# Mutating a minibinder against a DOG1 domain-containing protein

The target was a DOG1 domain-containing protein from Phaseoleae.

Target sequence: MSSSNQLNQSSRFLANKPRNEVNVQGYTFRIDGNTTFVMNYGRWSEKRKRLISEIRSALNVHNDQVLDDKLLFLIDTVMKHYFELFEMKTSAANLDVFSVVSAIWCTTAERNLLWIGGFRPSQLLQAILPQVQHSCSQQQLSDIFSFVQSCQQAEDALAQGMEKLQQNLDKATAAGDKALKLTCVSQQMSFLKQANHVRQQFLYQLSRLLTICQYAEFLLAFGECLYNSQPWSSL

Starting binder: MSPEQRQSIINILEFFSLALNPETRELIEEMIEALENNDSEGFEEALEALEDADDEEAEVAATAVRQRMGLDD

Co-folded model of the target and the binder:
């Protein structure tokens, strides 16, 4: 059951696949439906919906200083709530790195924007920007463009490093070098954690480029884009 | 280095600030501090050390920084 195993000939054996298995990128995984991730995601998703509803309500109220304090609290709470999701995915990867690499715990929308274990920040921002950009100043748009480039550079560098690690893992597997395989897998886990740090920094750094109201509107669009449906509902 | 370029490089370095290798993490922190203090010599020395490190996280960070600076053309 290693990455060096011959594929189950996924196209020729699809009719023989057990109901609780999925094939992604030529590898077969089991989905039990009772995993810690599925249960935790359900609770996480219900809280996300409540928090987003509070942000939407706060945005509909008239401008005042109380609104700003409340909105800042909700924004901080929602950001931390997304950081919990990234940690849940990292915890699932500790049990089966293929599930994270193969995007098994991603929504369909996340898979359409896929980069190392989840959404690609620069691509996600470019998809959402039309919904927010008309309220942005020329300086904000210039800063956002520069920010997208910085995201792309970090994303591409990390993806290139991950590709090298996969090549090293393939070589270690072919050579039967168990110690080197464990090192490569450990390094892949480190890069998955770093990819999630990039996502956290993306949300944080973007919050500094937008007004409170603009960022709240971004968070509404962000959730709508990526998290309207559960991951397993599209498998 | 323009203030915009300086901030962009700091943003990239913050993306990699949780490197597991303590020496790589220290170099990244030194680079951020050097940029904040307008210390070109300190920044370039730390970047060269990052490039010379035999560490995959260091290579990733250095690549991203060099690409933003336009030095990887």
């Amino acid at each position: 059951m290693s990455s060096s195993n011959q594929l189950n000939q996924s196209s020729r054996f699809l009719a023989n696949k057990p109901r609780n298995e999925v094939n992604v990128q030529g590898y077969t995984f089991r989905i039990d439906g009772n995993t810690t991730f599925v249960m935790n995601y359900g609770r996480w998703s219900e809280k996300r919906k409540r928090l987003i509803s509070e942000i939407r309500s706060a945005l509909n109220v008239h401008n005042d200083q109380v609104l700003d304090d409340k909105l800042l609290f909700l924004i901080d709470t929602v950001m931390k709530h997304y950081f919990e999701l990234f940690e849940m995915k990292t915890s699932a990867a500790n049990l089966d790195v293929f599930s994270v690499v193969s995007a098994i715990w991603c929504t369909t929308a996340e898979r359409n924007l896929l980069w190392i274990g989840g959404f690609r920040p620069s691509q996600l921002l470019q998809a959402i920007l039309p919904q927010v950009q008309h309220s942005c100043s020329q300086q904000q748009l210039s800063d956002i463009f520069s920010f997208v480039q910085s995201c792309q550079q970090a994303e591409d560098a990390l993806a290139q490093g991950m590709e090298k690690l996969q090549q090293n893992l393939d070589k270690a597997t072919a050579a039967g070098d168990k110690a080197l395989k464990l090192t490569c897998v450990s390094q892949q886990m480190s890069f998955l954690k770093q990819a999630n740090h990039v996502r956290q920094q993306f949300l944080y750094q973007l919050s500094r480029l937008l007004t409170i109201c603009q960022y709240a509107e971004f968070l509404l669009a962000f959730g709508e884009c990526l998290y309207n449906s559960q991951p397993w509902s599209s498998l | 280095m323009s203030p915009e370029q300086r901030q962009s490089i700091i943003n990239i370095l913050e993306f990699f600030s949780l490197a597991l290798n303590p020496e790589t993490r220290e170099l990244i922190e030194e680079m951020i501090e050097a940029l904040e203090n307008n210390d070109s010599e300190g920044f370039e020395e730390a970047l060269e050390a990052l490039e010379d490190a035999d560490d995959e996280e260091a290579e990733v960070a250095a690549t991203a920084v060099r690409q933003r600076m336009g030095l990887d053309d």

All structures and effects on binding described here were computed predictions, not measurements.

## Helix 4 and helix 1

Trial 1 made E56D in binder helix 4, where the glutamate lay against target L165 and F191. In the E56D variant, predicted binding was about as strong as in the starting design, which remained the parent sequence. The shorter aspartate kept F191 and traded L165 for a hydrogen bond to target Q187, apparently an even exchange.

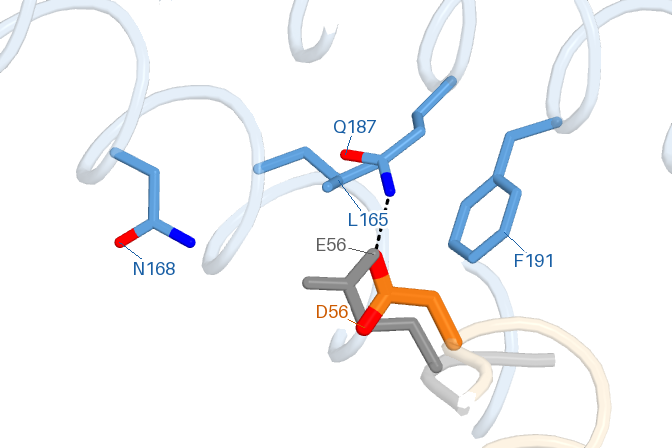
E56D, with the old side chain gray, the new one orange, and target L165, N168, Q187 and F191 blue. Throughout, dashed lines are the polar contacts of just the one model drawn; the text goes by what most predictions agree on, which may be fewer bonds.

Trial 2 made N11Q in helix 1, where the asparagine met target Q205 through packing and a backbone hydrogen bond. Following N11Q, the modelled complex was more stable, and this became the parent sequence. Glutamine kept Q205, and its extra methylene probably supplied the reach for a new hydrogen bond to target S150. Binder F15 also gained target F147, although binder S17 and E57 lost hydrogen bonds.

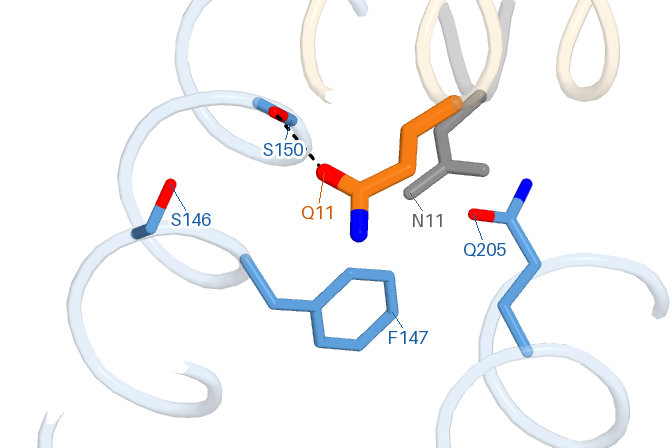
N11Q with target S146, F147, S150 and Q205.

Trial 3 combined F16A, E56K and A64P. Binder F16 had rested on target A154 and Q194, E56 on F191, and A64 had grazed Q153, A154 and A157. With these mutations, the binder was predicted to hold the target far less firmly, and no reliable pose emerged. Removing an aromatic ring or putting proline inside helix 4 could each be damaging, but neither was tested alone.

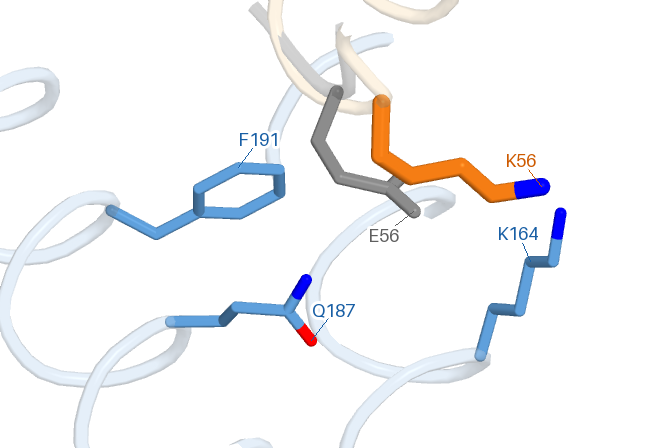
E56K, laid onto the parent sequence's pose, with target K164, Q187 and F191.

Trial 4 repeated E56D, now alongside Q11, with the glutamate touching target F191. The variant's predicted binding matched that of the parent sequence, and it was not kept. Aspartate again bonded to target Q187, and binder E57 recovered its hydrogen bond to target S190, with no evident net benefit.

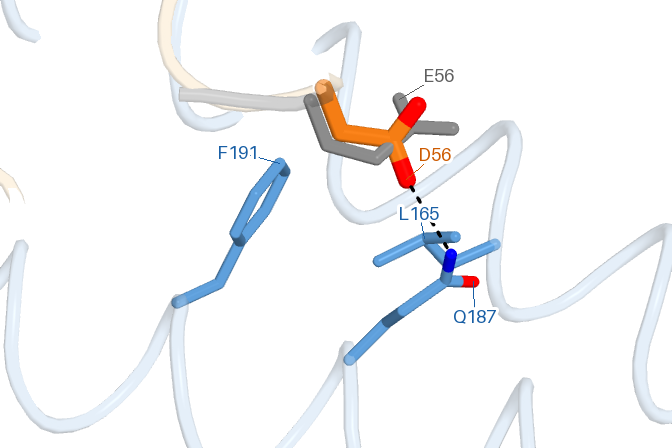
E56D with target L165, Q187 and F191.

Trial 5 made I10D at a helix 1 position with no consistent target contact. Following I10D, the modelled complex was about equally stable, and the parent sequence stood. Aspartate found no partner either, which probably explains why so drastic a chemical change mattered so little.

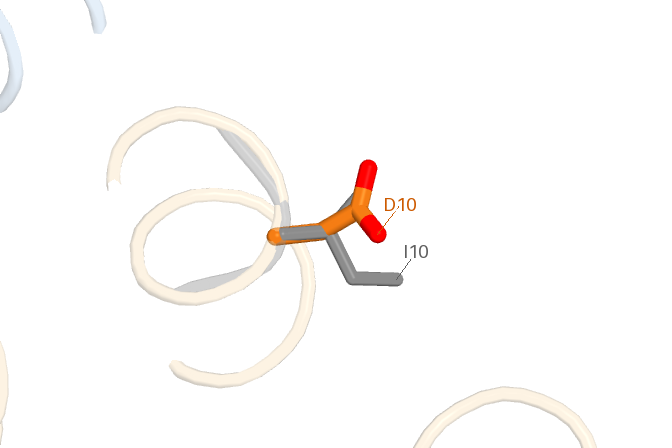
I10D, with no target residue near enough to draw.

## Helix 1, its following loop and the helix 4 face

Trial 6 combined E14I, L18S and V60W. Binder E14 had a backbone hydrogen bond to target H197 and a salt bridge to R208, L18 leaned on H197, and V60 sat against A157, L158 and F191. The mutated binder was predicted to hold the target less firmly and was dropped. Both H197 contacts survived and I14 touched target Q201, but the R208 bridge went. W60 left target L158 and F191 for Q160 and G161, and binder E59 lost its bridge to target K164. Tryptophan may have been too bulky for the valine's site.

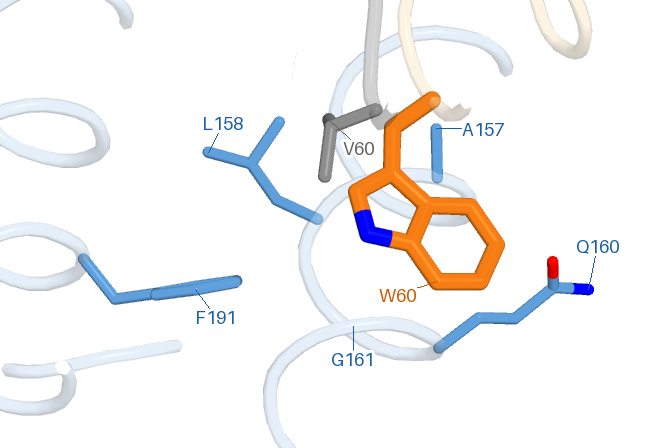
V60W with target A157, L158, Q160, G161 and F191.

Trial 7 combined E14F, F15M and L20E. Binder E14 engaged target H197 and R208, F15 nestled among F147, C151, A154, V198, Q201 and F202, and loop residue L20 touched S190. In this variant, predicted binding was stronger, and all three mutations entered the parent sequence. F14 kept only the H197 backbone bond. M15 retained the ring's partners except F202 and added a backbone hydrogen bond to target Q194, while E20 formed a salt bridge with target K193. Binder S17 and E57 regained their hydrogen bonds. A flexible methionine and the new charge pair may both have helped, but their contributions could not be separated.

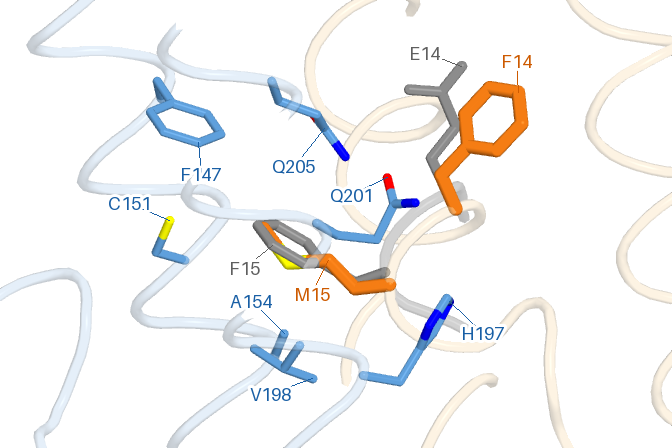
F15M and E14F with target F147, C151, A154, H197, V198, Q201 and Q205.

Trial 8 combined A19Y, E20L and E57T. Binder A19 had brushed target Q194, E20 had paired with K193, and E57 had bonded to S190 and touched F191. Following these mutations, the modelled complex was less stable, so they were discarded. Y19 reached target H197, but L20 and T57 made only glancing contacts, and binder S8 lost its bond to target S146. Losing the glutamates' polar interactions plausibly outweighed the tyrosine's contact.

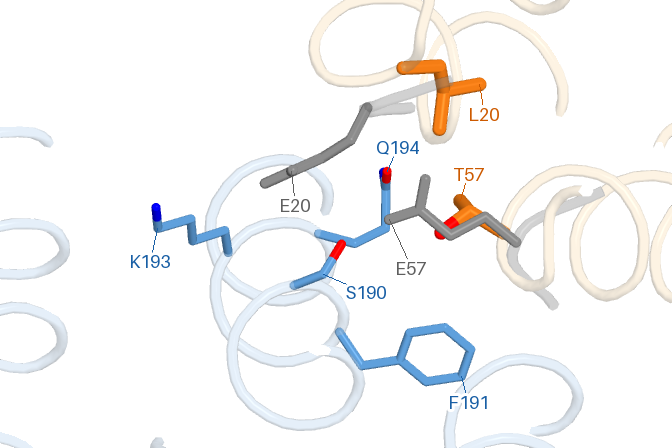
E57T and E20L with target S190, F191, K193 and Q194.

Trial 9 made E56R, replacing a glutamate that now formed a salt bridge with target K164 beside F191. With E56R, the binder was predicted to hold the target just as firmly, and the parent sequence stayed. Arginine gave up the bridge but lay along target L165 and F191 and bonded to Q187. Charge here seemed unimportant.

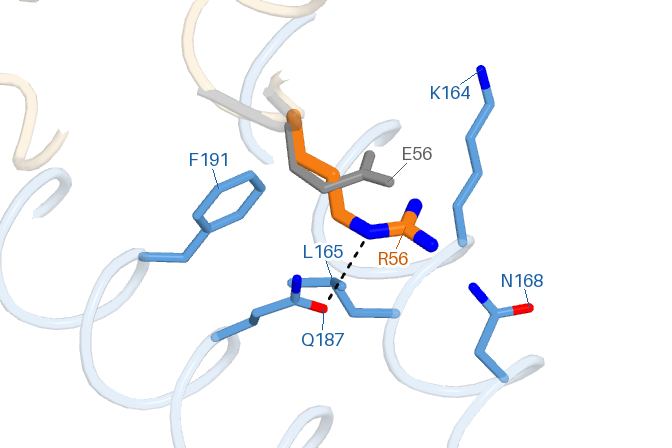
E56R with target K164, L165, N168, Q187 and F191.

Trial 10 combined F16I, L18N and E20S. Binder F16 had covered target A154 and Q194, L18 had touched H197, and E20 had engaged S190 and K193. This variant's predicted binding was far weaker, and it was set aside. I16 made only a backbone hydrogen bond to target Q194, N18 stayed against H197, and S20 bonded to S190 without bridging to K193. The new hydrogen bonds probably could not replace the aromatic packing and the charge pair.

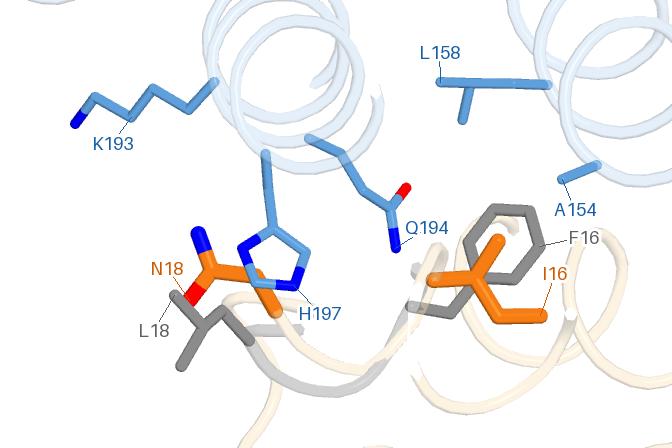
F16I and L18N with target A154, L158, K193, Q194 and H197.

Trial 11 made E56Q, neutralizing the binder glutamate beside target K164 and F191. Following E56Q, the modelled complex was about as stable as before, and the mutation was not retained. Glutamine kept only F191, again suggesting that this salt bridge was dispensable.

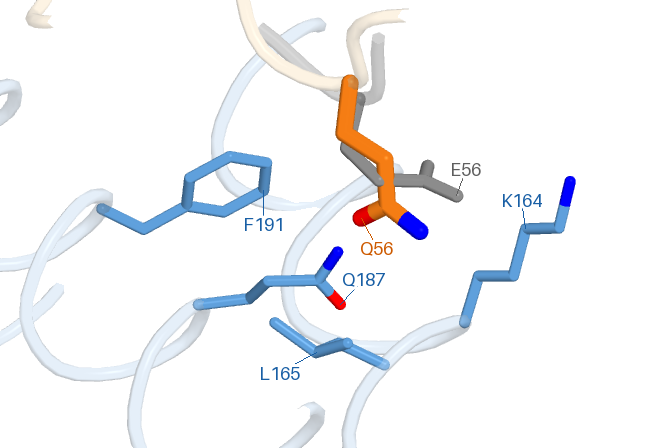
E56Q with target K164, L165, Q187 and F191.

## Contacts along both binding helices

Trial 12 combined Q11E, M15I and R68Y. Binder Q11 had engaged target F147, S150 and Q205, M15 had filled the pocket around C151 and V198, and R68 had touched Q153. With this set, the binder was predicted to grip far less firmly, and it was rejected. Y68 kept target Q153. E11 bonded to S146 and S150 but left F147 and Q205, while branched I15 lost F147, Q194 and Q201. Hydrogen bonds to target H197 also rearranged, suggesting that helix 1 sat differently.

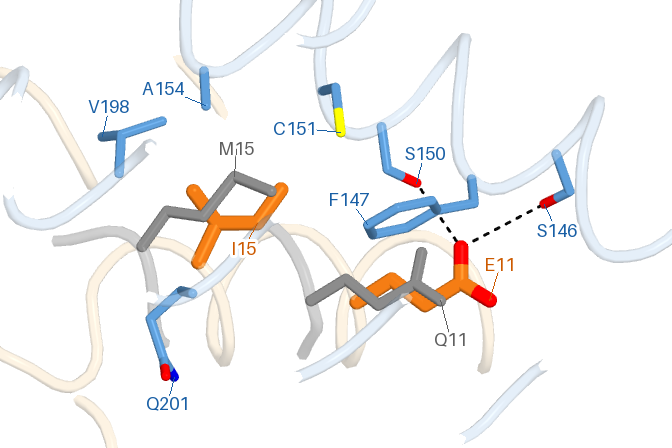
M15I and Q11E with target S146, F147, S150, C151, A154, V198 and Q201.

Trial 13 combined F14W, E56D and D73M. Binder F14 had its backbone bond to target H197, E56 met K164 and F191, and terminal D73 had no lasting partner. The variant's predicted binding was about as strong as the parent sequence's, so nothing was carried forward. W14 kept the backbone bond, D56 kept only F191, and M73 stayed unengaged. None of these side chains appeared decisive.

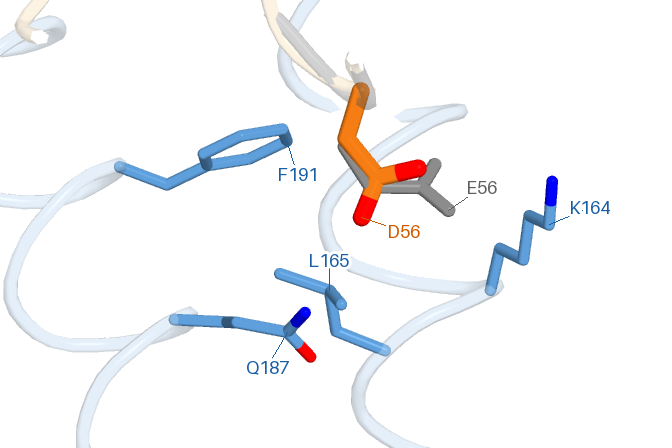
E56D with target K164, L165, Q187 and F191.

Trial 14 combined E4Q, F14N and E56Y. Binder E4 had no regular target contact, F14 bonded to target H197, and E56 met K164 and F191. Following these mutations, the modelled complex was similarly stable, and the parent sequence was kept. Q4 skimmed target S146, while Y56 touched L165, Q187 and F191 and bonded to N168. N14 preserved the H197 bond, as a backbone interaction should allow. Extra contacts at 56 again brought no apparent gain.

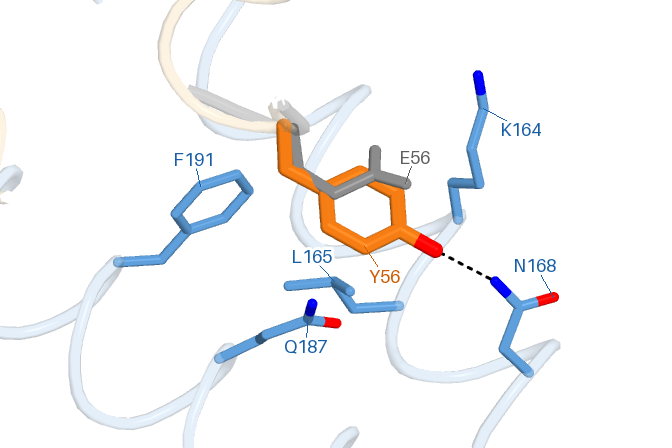
E56Y with target K164, L165, N168, Q187 and F191.

Trial 15 combined Q11I, E57D and V60N. Binder Q11 had hydrogen-bonded to target S150 and Q205, E57 had met S190 and F191, and V60 had contacted A157, L158 and F191. The resulting binder was predicted to hold the target far less firmly and was abandoned. I11 kept its packing without the hydrogen bonds, shorter D57 only grazed target S190 and Q194, and N60 retained just L158. The bridges from binder E20 and E59 also disappeared. Any of the mutations could have contributed, including the polar amide placed on a hydrophobic patch.

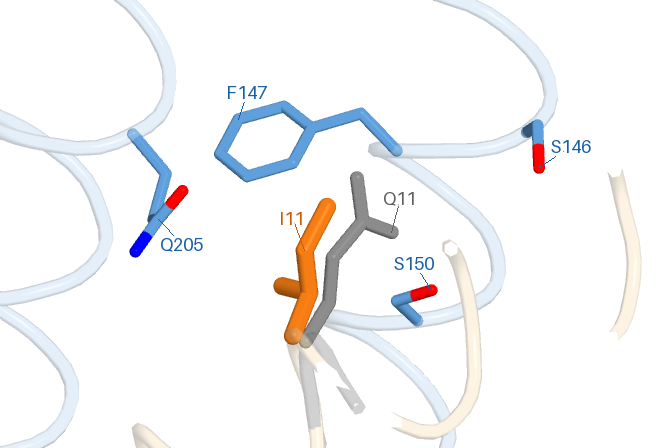
Q11I with target S146, F147, S150 and Q205.

Trial 16 made M15Q alone, where the binder's methionine contacted target F147, C151, A154, V198 and Q201, with a backbone bond to Q194. In the M15Q variant, predicted binding was far weaker, and the parent sequence stayed. Glutamine kept only A154 and V198. Since the side chains are similar in length, the likely problem was a polar amide in a largely nonpolar pocket.

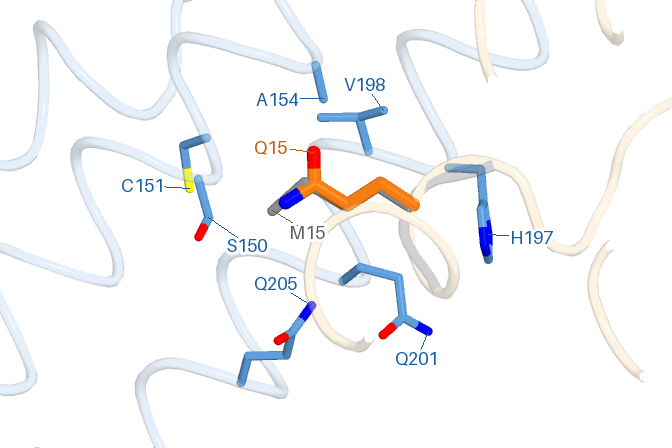
M15Q with target S150, C151, A154, H197, V198, Q201 and Q205.

## What the target wants from a binder

The best design came from trial 7 and carried N11Q, E14F, F15M and L20E. Its predicted binding was far stronger than the starting design's, with a confidently modelled interface.

Final binder: MSPEQRQSIIQILFMFSLAENPETRELIEEMIEALENNDSEGFEEALEALEDADDEEAEVAATAVRQRMGLDD

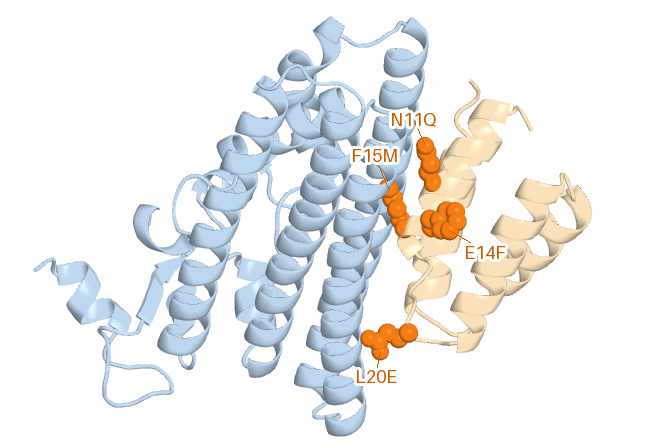
The final complex, with the target pale blue, the binder pale orange and side chains that differ from the start as orange spheres.

Single mutations gave the clearest guidance. The predictions favored a nonpolar side chain at binder position 15, with methionine filling the pocket of target F147, C151, A154 and V198, and glutamine at 11, reaching target S150 and Q205.

Combined mutations suggested, less certainly, keeping aromatic F16 against target A154 and Q194, compact hydrophobic V60 against A157, L158 and F191, and glutamates at 20 and 57 for K193 and S190. Binder positions 14 and 56 accepted varied side chains, and 4, 10 and 73 tolerated the changes tried.

The predictions argued against a polar residue at 15 and, more tentatively, against isoleucine there, a smaller residue at 16, a bulky or polar one at 60, shortening E57, and proline within helix 4.